Engineering a minibinder against a bacterial GAF domain

The target was a GAF domain-containing protein from Comamonadaceae, with the sequence: MPIPRSLEGLTATVQTDGAAAAIRYLNDGVAHRFTGLYLLENGVMRNLLLYDKAGEIRPTYLAEVPLETSFCQFVLRDGVFTTSDSALDSRLDGHPYQGVMVSYHGVPWQTSNGEIGGTLCHFDLLPLDISDTEFALLQMAAQLLPAHLPAYPAA

The starting binder was a helical protein of 91 residues: MSPSERYVEIIEKKAERLKRALEEGASEREIRSAAEILGHAAYNNAKHFPPEIAEELEEIGERLLEEGVSAEELRELAERALRLMERVRRQ

The two are predicted to dock like this:
Amino acid sequence: MPIPRSLEGLTATVQTDGAAAAIRYLNDGVAHRFTGLYLLENGVMRNLLLYDKAGEIRPTYLAEVPLETSFCQFVLRDGVFTTSDSALDSRLDGHPYQGVMVSYHGVPWQTSNGEIGGTLCHFDLLPLDISDTEFALLQMAAQLLPAHLPAYPAA
Amino acid sequence: MSPSERYVEIIEKKAERLKRALEEGASEREIRSAAEILGHAAYNNAKHFPPEIAEELEEIGERLLEEGVSAEELRELAERALRLMERVRRQ
Repeated sequence: MPIPRSLEGLTATVQTDGAAAAIRYLNDGVAHRFTGLYLLENGVMRNLLLYDKAGEIRPTYLAEVPLETSFCQFVLRDGVFTTSDSALDSRLDGHPYQGVMVSYHGVPWQTSNGEIGGTLCHFDLLPLDISDTEFALLQMAAQLLPAHLPAYPAA
Repeated sequence: MSPSERYVEIIEKKAERLKRALEEGASEREIRSAAEILGHAAYNNAKHFPPEIAEELEEIGERLLEEGVSAEELRELAERALRLMERVRRQ
């Protein structure tokens, strides 16, 4: 019997198969090619986990992005940030990834100490919306996943 | 601004950003990132342009995303993208 797509299913996935499997679980519910988890470290967003539906080598600009040139800055400033087509989103005029990250739906996550950890996001090179249900699941994942992340290198 | 003008501006700004990174002697990582950004912007948005323009944008984008592209060729590709956008604006 399949497990329903829910916080319960996400929790079971991360406990059994780890955070990378949970990222794929989240991605399976949306059309977005990518789901990624980023760590904010010294003004730079560093990719900790990435699922790519195409299974390709991660482009260099997705590995480490300065905070002020990423969409993550708006997530951290405003609590969430979503755009279905960045090329048509005037809030992003002048942003280096406008028209490159075409759809982006992101939420913040916090460390176990309640400090800002970074962002969790779905994104794609094509215009895409996200359902309210899947966006809520992304928000719940942002609360769950930090306890299950792999160890970070010390600064 | 119309949707078509937005796509033109996006490509122009990314091309200008790559040129600036090259002029200022940015790190190899920063230059590669700027080149990849322009490459994806050109390729992802080519479909919004007339067919002959779209074909050239895809060609420019594909070359920018390849390994081993010299700084001189990166500058030439950015300049080519800008000239292409000037042609679009004249139409």

The site centred on a target loop running from Asp93 to Val100, flanked by Ala87 and Leu88 and by Thr60 and Tyr61, both pairs in helices. Helix 1 of the binder faced Ala87, Leu88 and the loop, while helix 2 faced Thr60, Tyr61 and the loop's later residues. All structures and effects on binding were computed, and none was measured. Each mutant was compared with the parent sequence, the best design up to that point.

K14R appeared highly detrimental to predicted binding. In binder helix 1, Lys14 had hydrogen-bonded to the backbone of target His95, Pro96 and Gln98, whereas the arginine mutant could not be placed reliably on the target. Arginine keeps the charge, but its broad, flat tip probably could not replace a compact ammonium group among the backbone carbonyls.

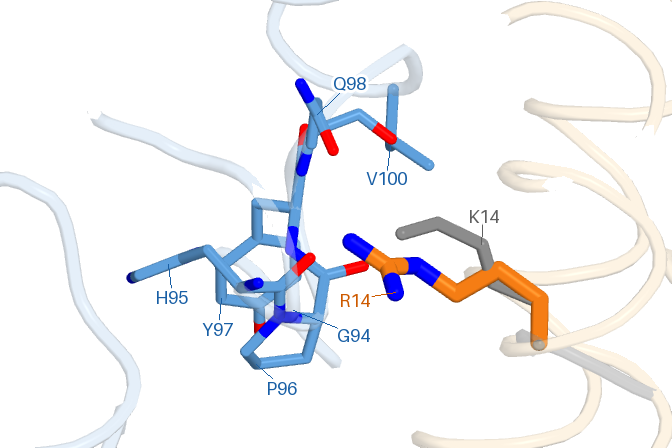
K14R laid onto the parent's pose near target His95, Pro96 and Gln98, with the old side chain gray, the new one orange and target residues blue. Dashes in these pictures mark polar contacts in a single prediction; a bond that most other predictions lack is treated as absent in the text.

When E36A was tried, binding dropped in the model. Glu36 in binder helix 2 had hydrogen-bonded to the backbone of target Thr60 and rested against Tyr61. Alanine only grazed Tyr61, and binder Tyr7 also lost contact with target Leu88. A methyl group presumably lacked both the reach and the polarity needed here.

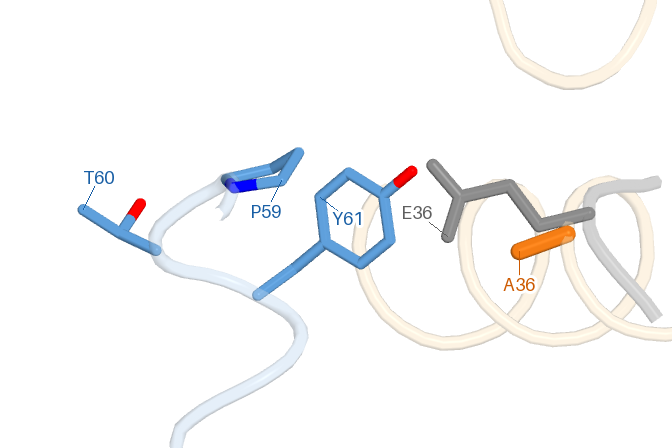
E36A beside target Pro59, Thr60 and Tyr61.

Under K14I, the predicted affinity moved sharply downward. The binder's lysine bonds to the target loop were given up, and no dependable binding mode emerged. Isoleucine is branched and nonpolar, with no side-chain donor to offer a carbonyl.

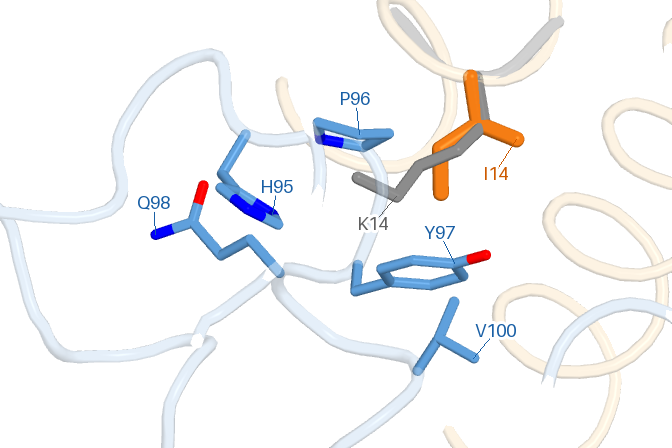
K14I laid onto the parent's pose near target His95, Pro96 and Gln98.

Under A41W, the modelled interface became much weaker. Ala41 in binder helix 2 had just brushed target Gly99 and Val100, and with tryptophan the binder's placement became uncertain. The slight original contact may have marked a close approach with no room for an indole ring.

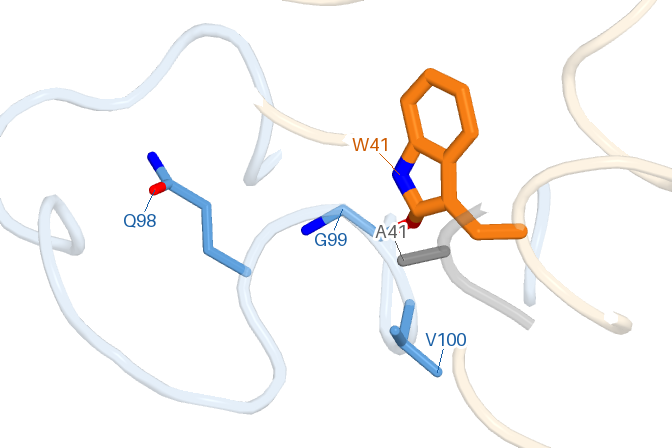
A41W beside target Gln98, Gly99 and Val100.

K14Q appeared severely detrimental to binding in the model, and again no trustworthy complex replaced the one held by the binder's lysine. Glutamine can donate hydrogen bonds, but it is shorter and neutral, so polarity alone seemed insufficient for the target loop.

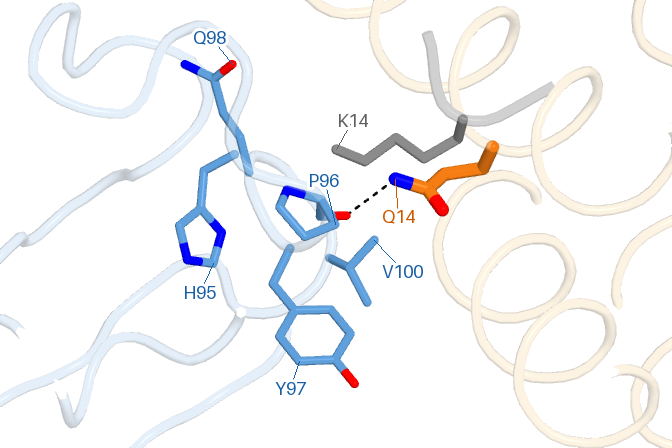
K14Q near target His95, Pro96 and Gln98.

With A41Y, predicted binding dropped steeply. The light touch of binder Ala41 on target Gly99 and Val100 gave way to an unreliable docking arrangement. That both aromatic residues behaved alike supported the inference of a tight space.

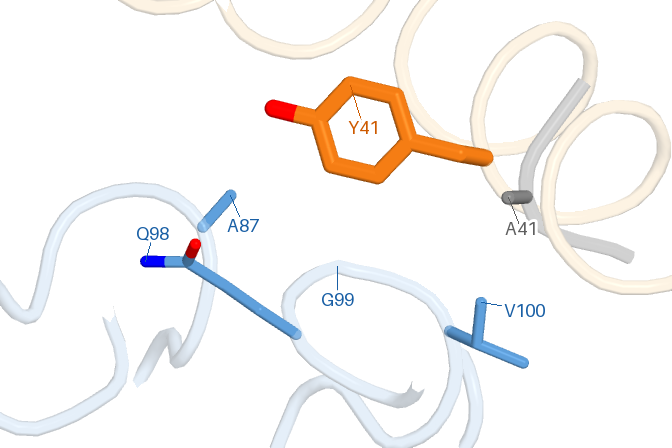
A41Y near target Ala87, Gln98, Gly99 and Val100.

Under K14N+R32N, the computed affinity moved downward. Binder Asn14 lost the lysine's hydrogen bonds and only skimmed target Pro96 and Val100, while Asn32 in helix 2 gave up a marginal contact with target Thr60. Elsewhere, binder Lys13 bonded to the backbone of target His95, and binder Arg6 and Ile37 reached target Gln98 and Val100, respectively. These gains may have softened the decline relative to the other Lys14 mutants, although the effects of the two mutations could not be separated.

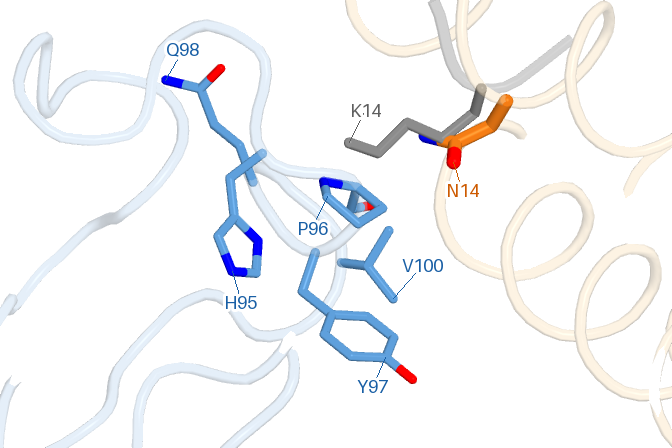
K14N near target His95, Pro96, Gln98 and Val100.

Under I37L, the predicted interface became stronger. Ile37 in binder helix 2 had lain against target Tyr97, and leucine kept that contact while adding Pro96 and Val100. Moving the branch one carbon farther from the backbone apparently let a side chain of the same size cover more of this nonpolar patch. The mutant became the parent sequence.

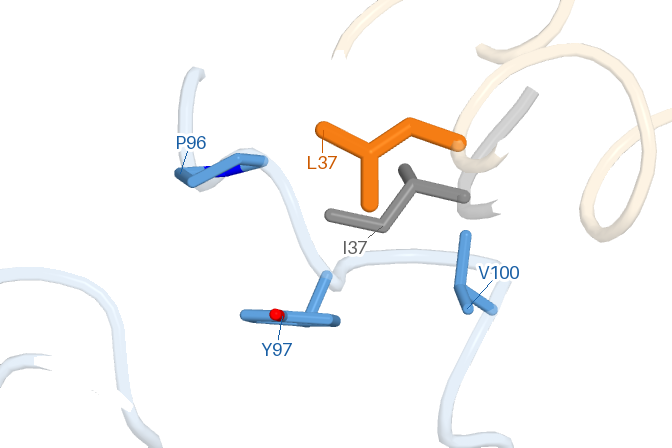
I37L beside target Pro96, Tyr97 and Val100.

A46R appeared beneficial to predicted binding and was carried forward. Neither alanine nor arginine at this position in binder helix 2 made a lasting contact with the target, so the contacts left the gain unexplained.

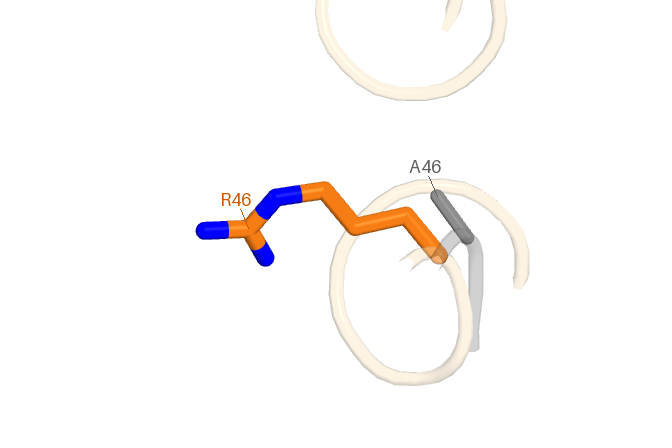
A46R, with no target residue near enough to be drawn.

When L65A was tried, modelled binding held roughly steady. The position lay in binder helix 3, out of contact with the target before and after. Binder Arg17 gained a contact with target Pro96 without evident benefit, and the parent kept its leucine.

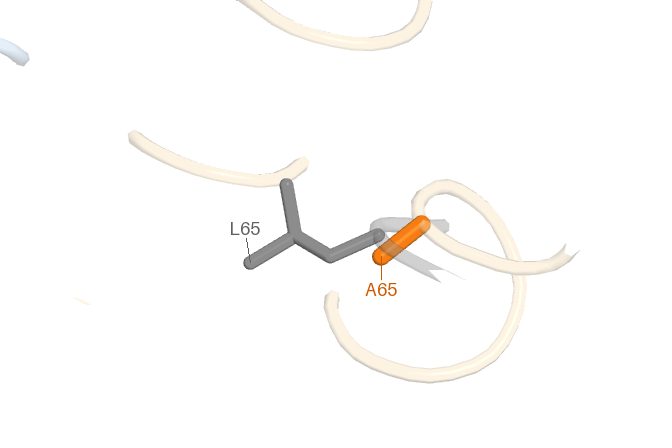
L65A, with no target residue close enough to show.

Under S33V, the predicted affinity moved upward. Ser33 in binder helix 2 had made no persistent contact, but valine settled against target Thr60 and Tyr61, whose methyl group and ring likely suited a small hydrophobic partner. Binder Arg6 gained contacts with target Ala87 and Ser90, as did binder Ile10 with target Gly99. Hydrogen bonds from binder Tyr7 to target Asp85 and from binder Asn44 to the target Val100 backbone were lost. The mutation joined I37L and A46R in the parent sequence.

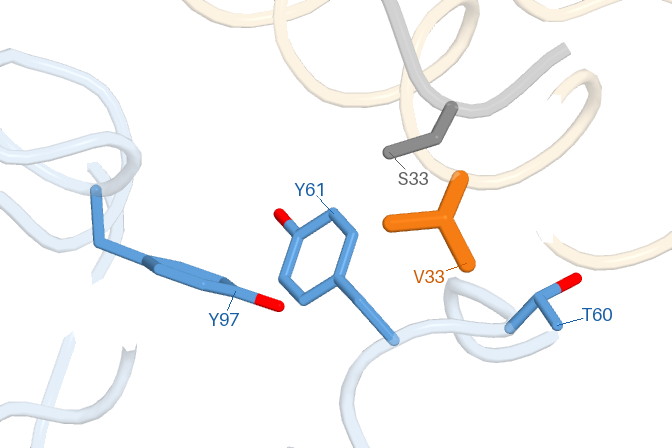
S33V beside target Thr60, Tyr61 and Tyr97.

Under R87E, the computed interface became neither clearly stronger nor weaker. Neither residue at this position in binder helix 4 engaged the target, which probably explained the tolerance of a charge reversal. Binder Arg6 lost its contact with target Ala87, and the mutation was not retained.

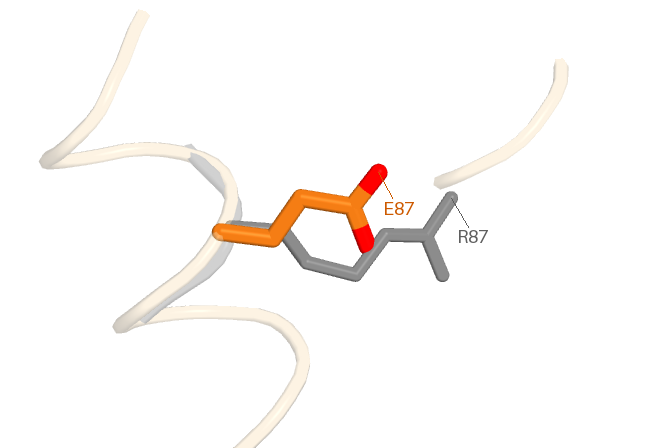
R87E, with no target residue within drawing range.

I10V appeared detrimental to predicted binding. Ile10 in binder helix 1 had contacted target Ala87, Gln98 and Gly99, and the shorter valine no longer reached Gly99. The hydrogen bonds of binder Tyr7 and Asn44 returned, but binder Arg29 and Val33 lost hold of target Thr60, including the arginine's backbone hydrogen bond. Removing one carbon may thus have shifted the way the whole binder sat.

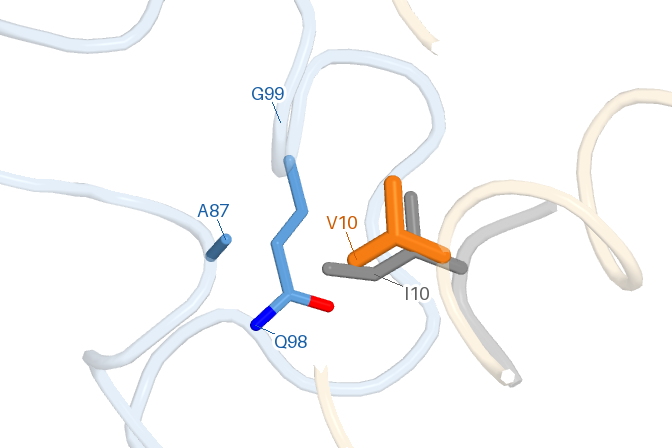
I10V beside target Ala87, Gln98 and Gly99.

With E28D+N45L, both in binder helix 2, binding rose in the model. Position 28 had no steady target contact in either form. Binder Asn45 had hydrogen-bonded to the backbone of target Gly99, whereas leucine only lightly met Ala87 and Gly99. The binder's neighbouring Asn44 now bonded to the backbone of both Gly99 and Val100, and binder Lys14 gained contact with Val100, though binder Ile10 lost Gly99. This rearrangement may have accounted for the gain, but neither mutation was tested alone. Both entered the parent sequence.

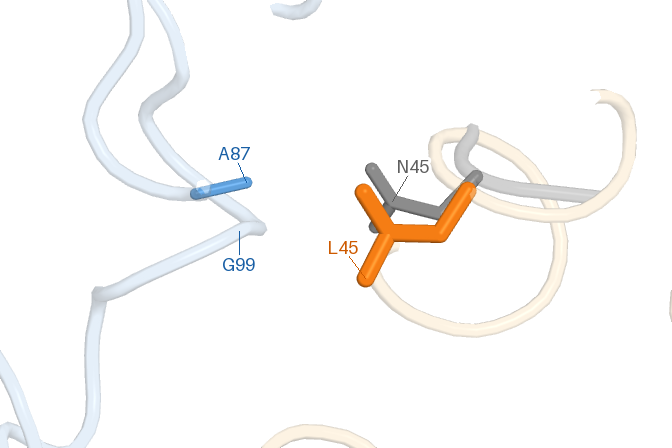
N45L beside target Ala87 and Gly99.

Under V88A, the predicted affinity scarcely moved. Neither valine nor alanine at this site in binder helix 4 made a steady contact with the target, and the parent remained unchanged.

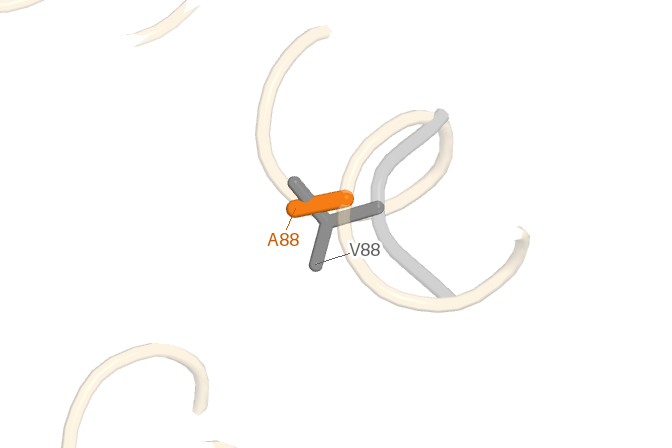
V88A, with no target residue near enough to appear.

Under I10L, the modelled interface became weaker, and the mutant was set aside. Leucine contacted target Ala87 and Gln98 just as isoleucine had, but binder Lys14, one helical turn away, lost its hydrogen bond to the target His95 backbone. Together with I10V, this suggested that the exact shape of isoleucine helped to seat the binder.

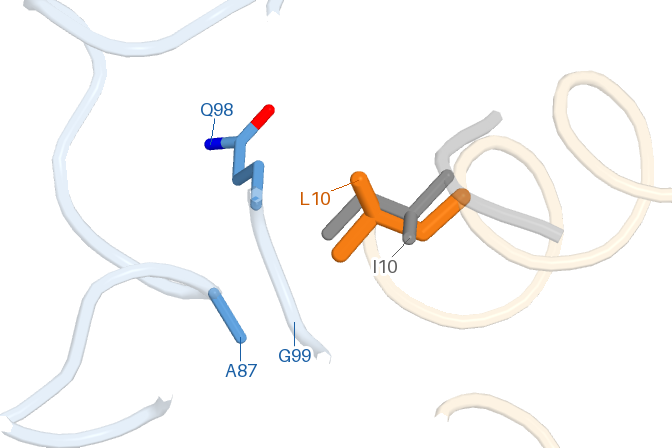
I10L beside target Ala87, Gln98 and Gly99.

The best design combined E28D+S33V+I37L+N45L+A46R. It was predicted to bind far better than the starting design, with a confidently modelled interface, and its sequence was: MSPSERYVEIIEKKAERLKRALEEGASDREIRVAAELLGHAAYNLRKHFPPEIAEELEEIGERLLEEGVSAEELRELAERALRLMERVRRQ

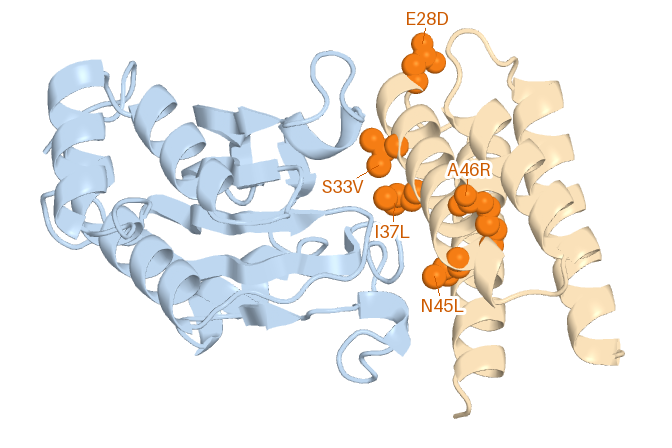
The final complex, with the target pale blue, the binder pale orange and side chains that differ from the start as orange spheres.

Overall, the predictions favored a binder that hydrogen-bonded to the target's exposed backbone and fitted modest hydrophobic residues alongside. In binder helix 1, they favored lysine at position 14 for the backbone of target His95, Pro96 and Gln98, and isoleucine at position 10 for Ala87 and Gln98. In binder helix 2, they favored glutamate at 36 and valine at 33 for target Thr60 and Tyr61, and leucine at 37 for Pro96, Tyr97 and Val100.

Other contacts in the final model were never tested by mutation. Binder Arg6 formed a salt bridge with target Asp93, and binder Tyr7 lay against target Ala87 and Leu88. Binder His40 hydrogen-bonded to target Tyr61, binder Arg29 to the backbone of target Thr60 and Glu64, and binder Asn44 to that of target Gly99 and Val100. Arginine at binder position 46 was favored for no visible reason, and Asp28 and Leu45 only as a pair.

The predictions argued against replacing binder Lys14, even with arginine, against trimming Glu36 to alanine, against valine or leucine at position 10, and against large aromatic rings at position 41, where alanine was preferred. The mutations tried in binder helices 3 and 4 made little predicted difference.